# Mutating a nanobody against a predicted CoA-binding protein

The starting design is a 115-residue nanobody that sets all three of its binding loops, the CDRs, against a predicted CoA-binding protein from Clostridiaceae. Every structure and effect described here comes from a computer model, not from measurement.

Target sequence: MEAKDFLKYKNWVVAGDVLNEMKYAGRIYQKLNRRGYHVAGLHPKEENPSVFKSFQDLEGEDVKYEVLNLVINPTRGLEIVQDAEAYGIKMVLAQPGARSYEIQDFCVKHGMEYVEGCTLVELSY

Starting binder: QLQLVESGGGLVQAGGSMRLSCAASRNIKEYFVGWHRQAPGKQRELVAKIIDRYIKYADSVKGRFTISRDNTKNTVYLQMNSLKVEDTAVYYCAAFDFIESDTYWGQGTQVTVSS

Computed backbone of the complex, before any changes:
């Protein structure tokens, strides 16, 4: 699958600093919302209750999230991807700067689609 | 801390060609990298940028300029063909960090196109 193929799925988790509109993660989060996607923000260190700290917190939501968009350093990203696997995420889209061989290897070993791409670029078509 | 150093600028006649290089102090694979330019009395504008397979050009340079990168040399290039006097500007290399959302800039290199 390519990054554009992930846009067919409507239920997204964006892992990163999603409330900061000056950050790339924040721009992705806002753009997905404006385009009618059902998007949750996730950051392990976020104190604002509108952002989830973990996939465990997403279990109470009315929707099953499908795509994990990584916009966070790869060390935190690997931990998040491991939790995403347990939740049942099958699609991981890694932004530049959020990519690692370790994340890719984990995804391949656990039957998850790992794609490197740029969400804002794909949304501009 | 990412450092960017441009080279290859200078004086060239209209219709000529020139290649700019931008050497990075570390691996730039994970950055949006590109070129901006600032002509006298004008605002800095995007010329070209590249990440992965994605490339974007300003309309004014499409078909004449080509951006490329060599990740093994940590270098970004701008091949400029069919140069026009209006291409005269200081050209800046830039790299955008997707995680911190910071832009790193080079010092700029002057390109002067004479008629």
């Amino acid at each position: 699958m390519e990054a554009k193929d992930f846009l067919k799925y409507k239920n997204w988790v964006v892992a990163g600093d999603v409330l900061n509109e000056m950050k790339y993660a924040g721009r992705i989060y806002q753009k997905l919302n404006r385009r009618g996607y059902h998007v949750a923000g996730l950051h392990p260190k976020e104190e604002n209750p509108s952002v989830f700290k973990s996939f465990q917190d997403l279990e109470g939501e009315d929707v099953k999230y499908e795509v994990l968009n990584l916009v966070i350093n790869p060390t935190r990203g690997l931990e998040i991807v491991q939790d995403a696997e347990a939740y049942g995420i099958k699609m991981v889209l890694a932004q530049p700067g959020a990519r690692s061989y370790e994340i890719q290897d984990f995804c391949v070993k656990h039957g998850m689609e790992y794609v490197e791409g740029c969400t804002l670029v794909e949304l501009s078509y | 801390q990412l450092q960017l150093v441009e080279s290859g600028g200078g004086l060239v006649q209209a219709g000529g060609s020139m290649r700019l290089s931008c050497a990075a102090s570390r691996n730039i694979k994970e950055y949006f990298v590109g070129w901006h330019r600032q002509a006298p009395g004008k605002q800095r504008e995007l010329v070209a940028k590249i990440i992965d397979r994605y490339i974007k050009y300003a309309d004014s340079v499409k078909g004449r300029f080509t951006i490329s990168r060599d990740n093994t040399k940590n270098t970004v290039y701008l091949q400029m063909n069919s140069l026009k006097v209006e291409d005269t500007a200081v050209y800046y290399c830039a790299a955008f960090d997707f995680i911190e959302s910071d832009t790193y800039w080079g010092q700029g290199t002057q390109v002067t196109v004479s008629s």

Numbering runs sequentially along each chain and follows no antibody scheme. In CDR1, binder E30 forms a salt bridge with target R99 and a hydrogen bond to the G97 backbone. In CDR2, D52 and R53 pair with target R99 and E122 respectively, I51 lies against target P96 and C118, and Y54 meets target C118, V121 and E122. In CDR3, F96 and F98 rest on target Y24, I99 nestles against target V71, I72, G97 and A98, E100 pairs with target K23, and S101 hydrogen-bonds to the Y24 backbone.

Each variant is made from, and compared with, the best design so far, called the baseline.

## 1. Position 32 in CDR1

Problem: What does F to E at position 32 do?

Solution: It gives a predicted gain. F32 only grazes target Y24, and E32 has no stable target contact. Elsewhere, binder E100 trades its salt bridge with target K23 for a backbone hydrogen bond. These contacts do not readily explain the gain. E32 joins the baseline.

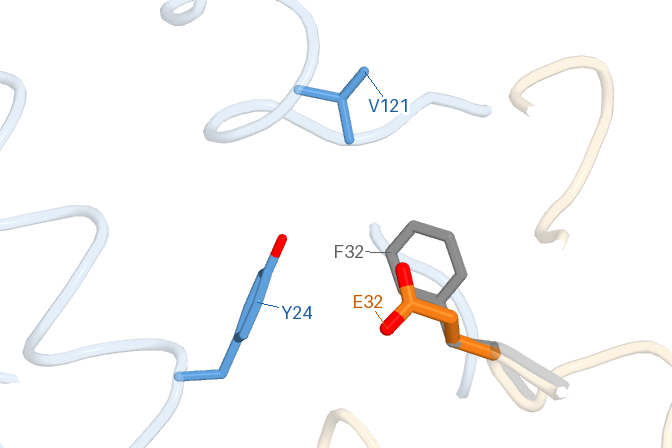
F to E at position 32 with target Y24 and V121; the old side chain is gray, the new one orange and the target residues blue. Dashes in these pictures mark polar contacts in a single prediction; some don't hold up in repeat predictions, and the text doesn't count them.

## 2. Position 101 in CDR3

Problem: How does S to A at position 101 fare?

Solution: The variant is less likely to bind, by the model. Alanine still touches target K23 but has no hydroxyl to bond with the Y24 backbone, which probably accounts for the loss. Binder E100 also switches back to its salt bridge with K23. The baseline keeps S101.

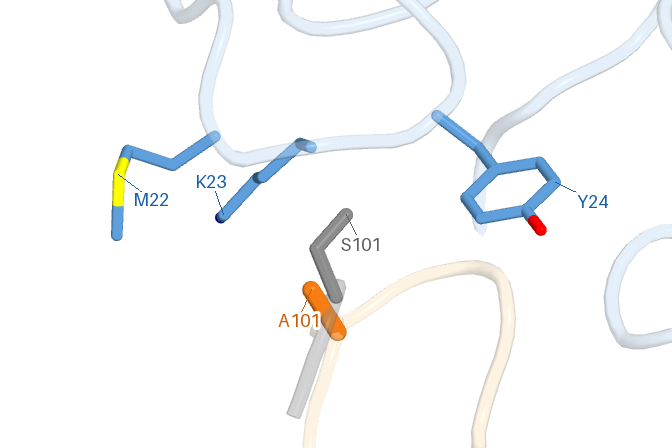
S to A at position 101, with target M22, K23 and Y24.

## 3. Position 29 in CDR1

Problem: What follows from K to G at position 29?

Solution: A predicted loss follows, so K29 stays. Neither residue holds a contact with the target, which leaves the cause unclear. Glycine allows more backbone freedom and may loosen the loop that presents binder E30.

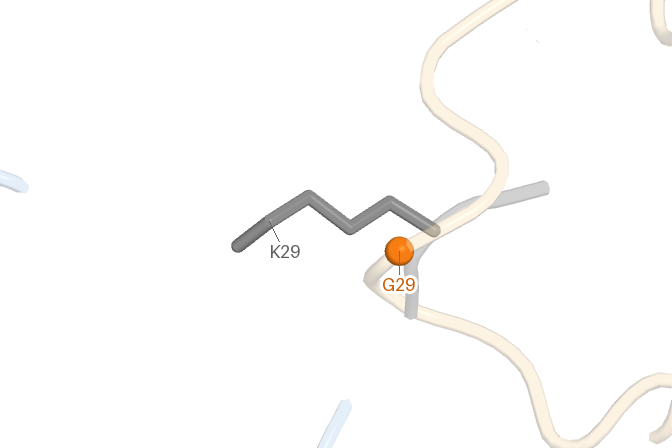
K to G at position 29, with no target residue near enough to draw.

## 4. Position 97 in CDR3

Problem: What is the effect of D to E at position 97?

Solution: By the model, this variant is more likely to bind. The side chain keeps its charge and grows by one carbon, without engaging the target in either form. Binder E100 regains its salt bridge with target K23 in place of the backbone hydrogen bond. The opposite switch accompanies the gain in variant 1, so it is a poor explanation by itself. E97 is carried forward alongside E32.

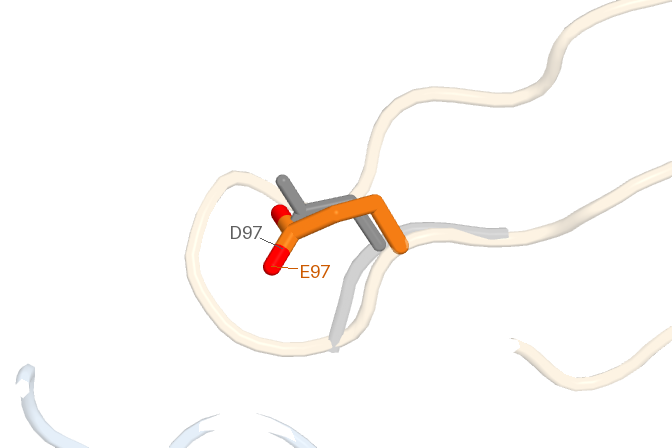
D to E at position 97, with no target residue within drawing range.

## 5. Position 101 in CDR3

Problem: How does the design respond to S to R at position 101?

Solution: The predicted loss is large, and the mutation is dropped. Serine fits against target K23 and bonds to the Y24 backbone, whereas with arginine the model cannot place the binder reliably. A long, positive side chain may be too bulky here, or be repelled by target K23 and R27.

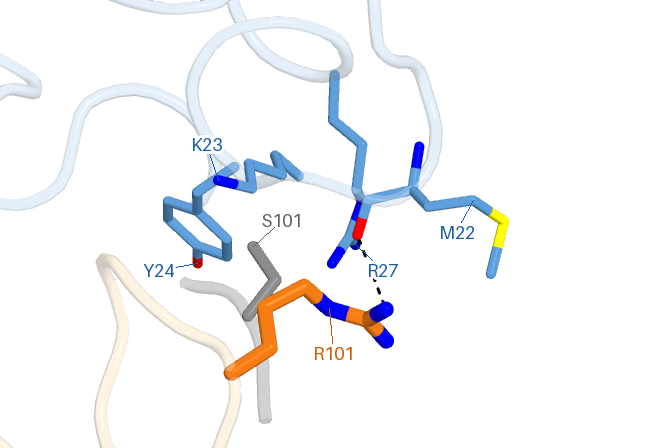
S to R at position 101, with target K23, Y24 and R27.

## 6. Position 53 in CDR2

Problem: What comes of R to E at position 53?

Solution: Predicted binding is about the same, and R53 is retained. Although R53 pairs with target E122 in the starting design, in the current baseline it only brushes E116. Glutamate finds no lasting partner. This marginal role may be why the charge can be reversed.

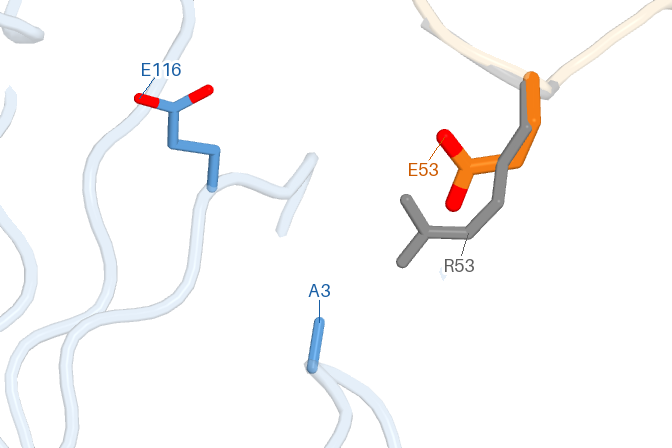
R to E at position 53, with target A3 and E116.

## 7. Position 98 in CDR3

Problem: How does F to W at position 98 turn out?

Solution: The model makes binding far less likely. F98 lies against both target Y24 and P96. Tryptophan keeps Y24 but exchanges P96 for R27, while binder S101 loses its backbone hydrogen bond and binder Y54 leaves target G117. The larger ring seems to disturb the surrounding fit. F98 stays.

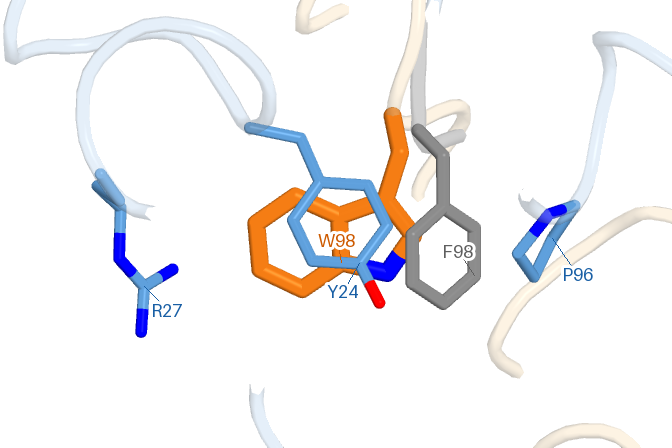
F to W at position 98, with target Y24, R27 and P96.

## 8. Position 52 in CDR2

Problem: What happens with D to L at position 52?

Solution: There is a large predicted loss. Leucine gives up the salt bridge with target R99 and settles against P96, G117 and C118. Binder E32 gains a hydrogen bond to target Y24, but binder E30, I51 and Y54 lose their packing against R99, P96 and G117 respectively. The new nonpolar contacts apparently cannot replace the charge pair, and may displace neighbours. D52 is kept.

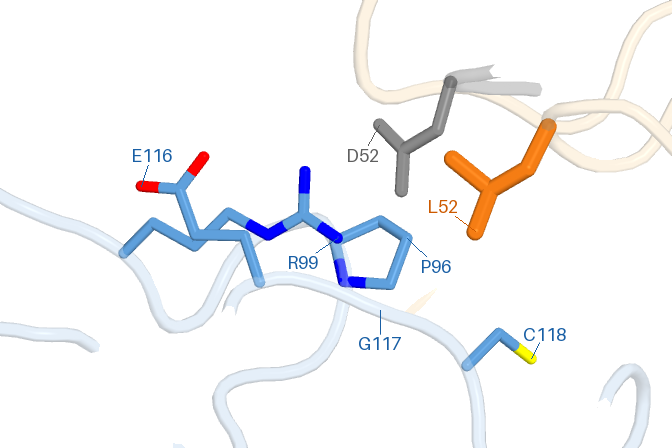
D to L at position 52, with target P96, R99, G117 and C118.

## 9. Position 54 in CDR2

Problem: Where does Y to N at position 54 leave the design?

Solution: It is about as likely to bind as before, by the model. Y54 spreads over target G117, C118, V121 and E122 and hydrogen-bonds to E122, while asparagine touches only V121. The contacts do not explain why giving up so much costs so little. The baseline retains Y54.

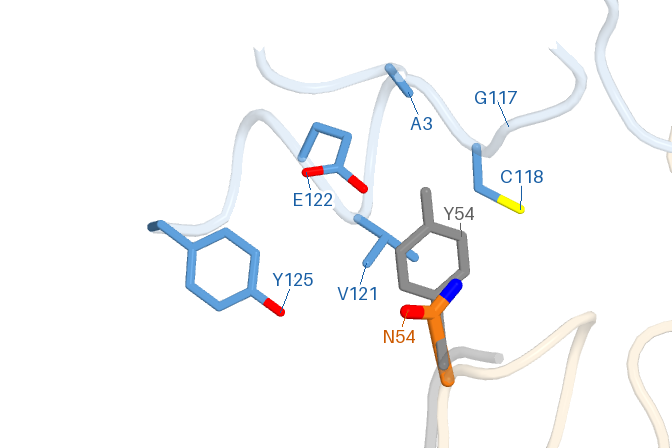
Y to N at position 54, with target G117, C118, V121 and E122.

## 10. Position 54 in CDR2

Problem: What does Y to L at position 54 do?

Solution: It brings a large predicted loss and is set aside. Like asparagine, leucine keeps only the contact with target V121, so the missing tyrosine contacts cannot be the whole cause. Perhaps a branched, nonpolar side chain sits poorly beside the charged target E122, where a small polar one is tolerated.

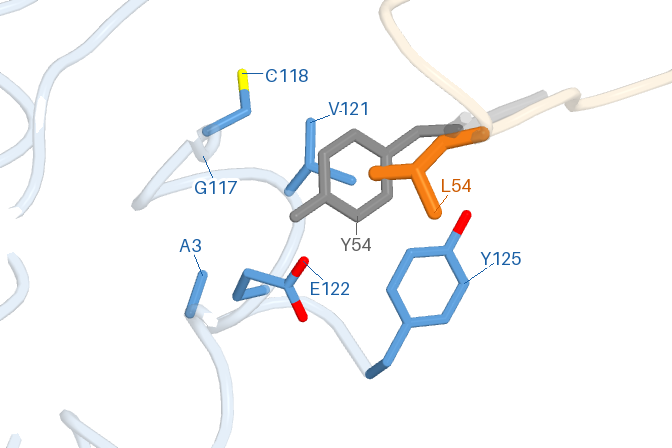
Y to L at position 54, with target G117, C118, V121 and E122.

## 11. Position 30 in CDR1

Problem: How does E to Y at position 30 fare?

Solution: This variant is far less likely to bind, by the model. Tyrosine lies against target P96, G97 and R99, but the salt bridge with R99 and the hydrogen bond to the G97 backbone are gone. The site appears to favor a carboxylate that can make both. E30 remains.

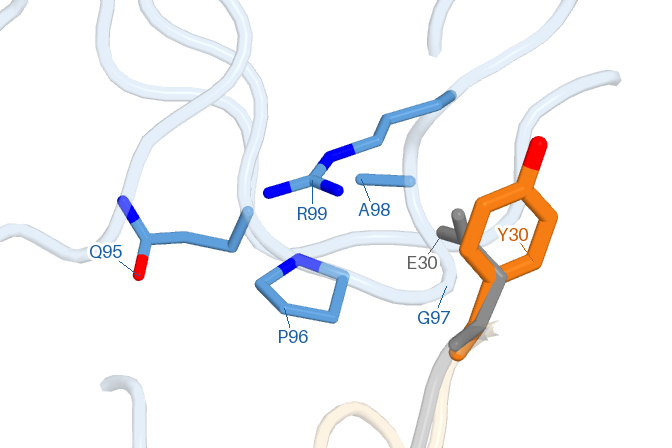
E to Y at position 30, with target P96, G97 and R99.

## 12. Position 98 in CDR3

Problem: What results from F to H at position 98?

Solution: The result is a predicted loss, so F98 is kept. Histidine reaches the same target residues, Y24 and P96, though binder Y54 slips off target G117. The smaller, more polar ring probably matches this largely nonpolar surface less well.

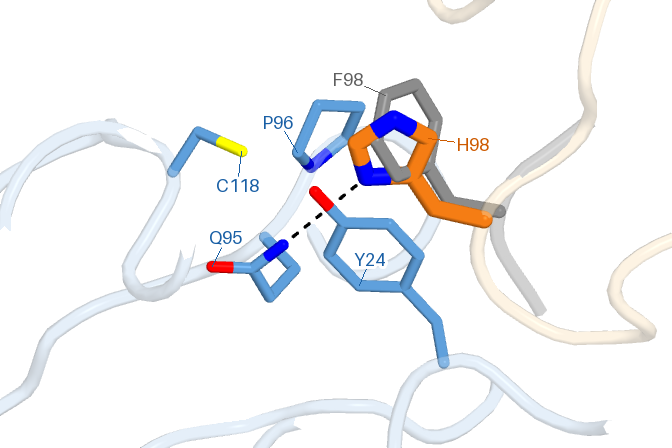
F to H at position 98, with target Y24, Q95 and P96.

## 13. Position 30 in CDR1

Problem: What is the effect of E to I at position 30?

Solution: Binding becomes less likely in the model. Isoleucine only skims target P96 and G97, and can neither pair with R99 nor bond to the backbone through its side chain. As with tyrosine, the missing polar interactions are the likely cost. E30 stays.

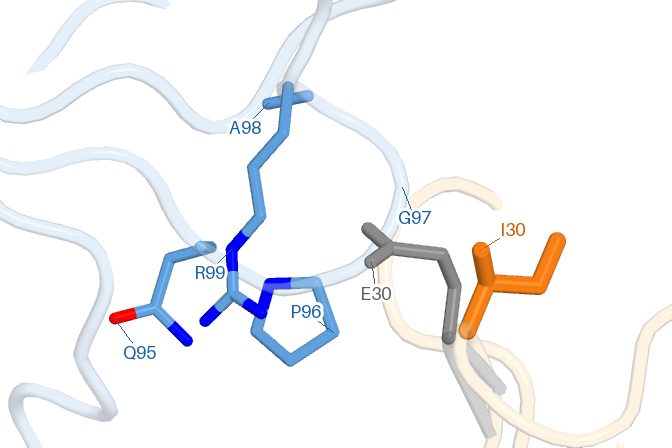
E to I at position 30, with target P96, G97 and R99.

## 14. Position 101 in CDR3

Problem: How does S to D at position 101 turn out?

Solution: The model predicts a loss, and S101 is retained. Aspartate preserves both the contact with target K23 and the hydrogen bond to the Y24 backbone, so the contacts offer no explanation. Added bulk, or a second negative charge beside binder E100, may be responsible.

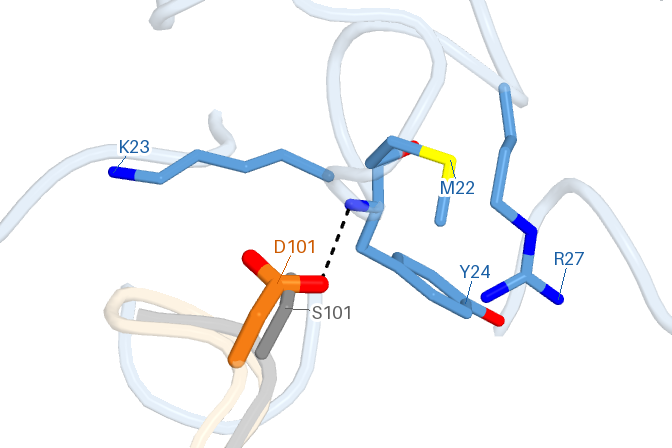
S to D at position 101, with target K23, Y24 and R27.

## 15. Position 54 in CDR2

Problem: What comes of Y to R at position 54?

Solution: By the model, the variant is less likely to bind. Arginine forms a salt bridge with target E122 and still touches V121, but loses G117 and C118. An added charge pair is no guarantee of a gain, possibly because a long, flexible side chain is costly to hold in place. Y54 stays.

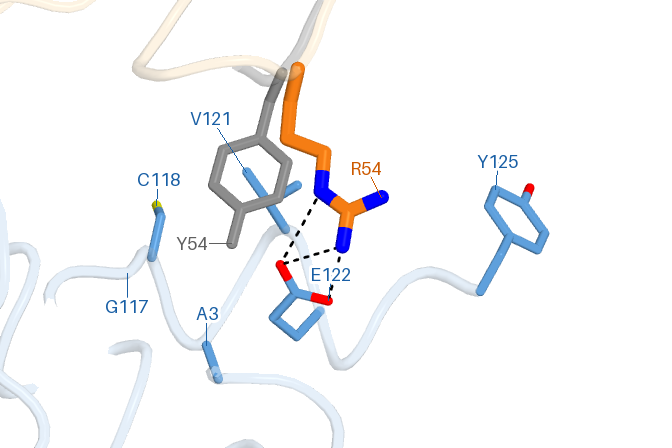
Y to R at position 54, with target G117, C118, V121 and E122.

## 16. Position 101 in CDR3

Problem: What follows from S to E at position 101?

Solution: A large predicted loss rules this mutation out. Glutamate keeps serine's contacts with target K23 and Y24, but binder E100 loses its salt bridge to K23. In CDR1, K29 gains a salt bridge with target E116, yet like charges also draw close: binder K29 to target R99, and binder E30 to target E116. The longer side chain may shift the whole binder.

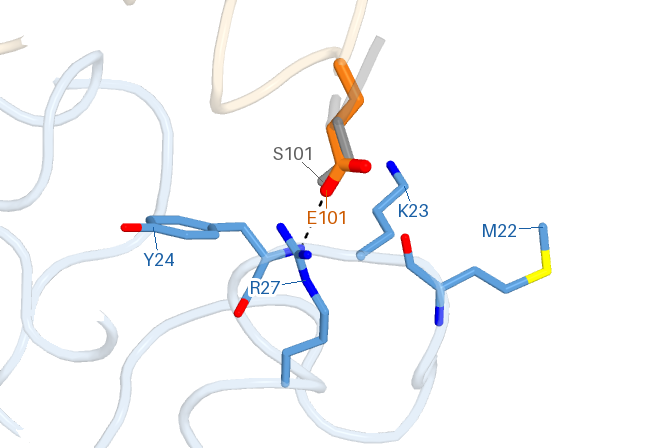
S to E at position 101, with target K23, Y24 and R27.

## 17. Position 98 in CDR3

Problem: How does the design respond to F to E at position 98?

Solution: It becomes far less likely to bind, by the model. Glutamate stays against target Y24 but leaves P96 for Q95, where it makes a hydrogen bond. Binder S101 loses its hold on target K23 and Y24, and binder Y54 loses G117. A charged group seems ill suited to the space the phenyl ring fills. F98 remains.

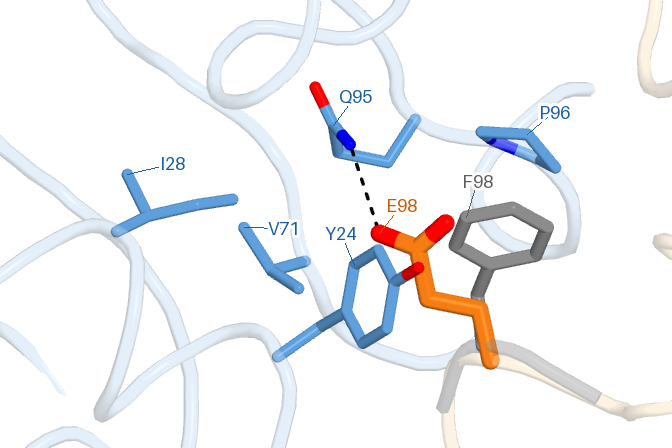
F to E at position 98, with target Y24, Q95 and P96.

## 18. Position 56 in CDR2

Problem: What happens with K to I at position 56?

Solution: The prediction is essentially unchanged, and K56 is kept. Neither side chain engages the target. Binder R53 gains a salt bridge with target E122, while binder E30, I51 and Y54 lose packing against R99, P96 and G117 respectively. These shifts may offset each other or simply matter little.

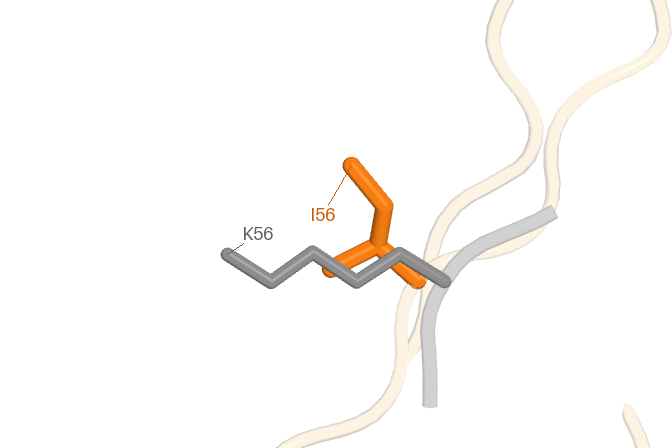
K to I at position 56, with no target residue close enough to show.

## 19. Position 52 in CDR2

Problem: What does D to Y at position 52 do?

Solution: It causes a large predicted loss, so D52 stays. Tyrosine removes the charge that pairs with target R99, and the model finds no dependable arrangement of the complex. Together with the leucine variant, this suggests a need for negative charge, small size or both.

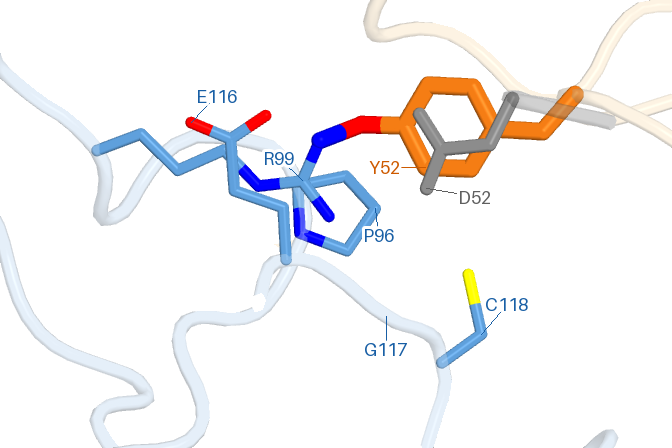
D to Y at position 52, with target P96, R99, G117 and C118.

## The best design and what the target favors

The best design combines F to E at position 32 with D to E at position 97. By the model it is far more likely to bind than the starting design, although confidence in its interface is moderate.

Final binder: QLQLVESGGGLVQAGGSMRLSCAASRNIKEYEVGWHRQAPGKQRELVAKIIDRYIKYADSVKGRFTISRDNTKNTVYLQMNSLKVEDTAVYYCAAFEFIESDTYWGQGTQVTVSS

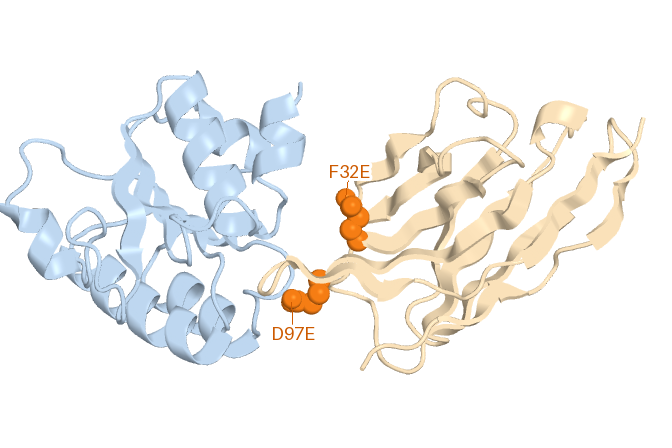
The whole final complex, with the target pale blue, the binder pale orange and the side chains that differ from the start as orange spheres.

Both predicted gains come from glutamates that make no stable target contact, so positions beside the interface deserve attention too.

At the interface itself, the predictions favor acidic E30 and D52 facing target R99, phenylalanine at 98 against target Y24 and P96, and a small serine at 101 bonded to the Y24 backbone. Position 54, near target V121 and E122, takes tyrosine or asparagine about equally well. Binder I51, F96 and I99 supply nonpolar contacts and E100 pairs with target K23, though no variant tests them. Positions 53 and 56 each tolerate the one mutation tried.

The predictions argue against nonpolar or aromatic replacements for the acids at 30 and 52, a larger or more polar side chain at 98, and removing the hydroxyl or adding a bigger, charged group at 101. They also disfavor leucine or arginine at 54 and glycine at 29.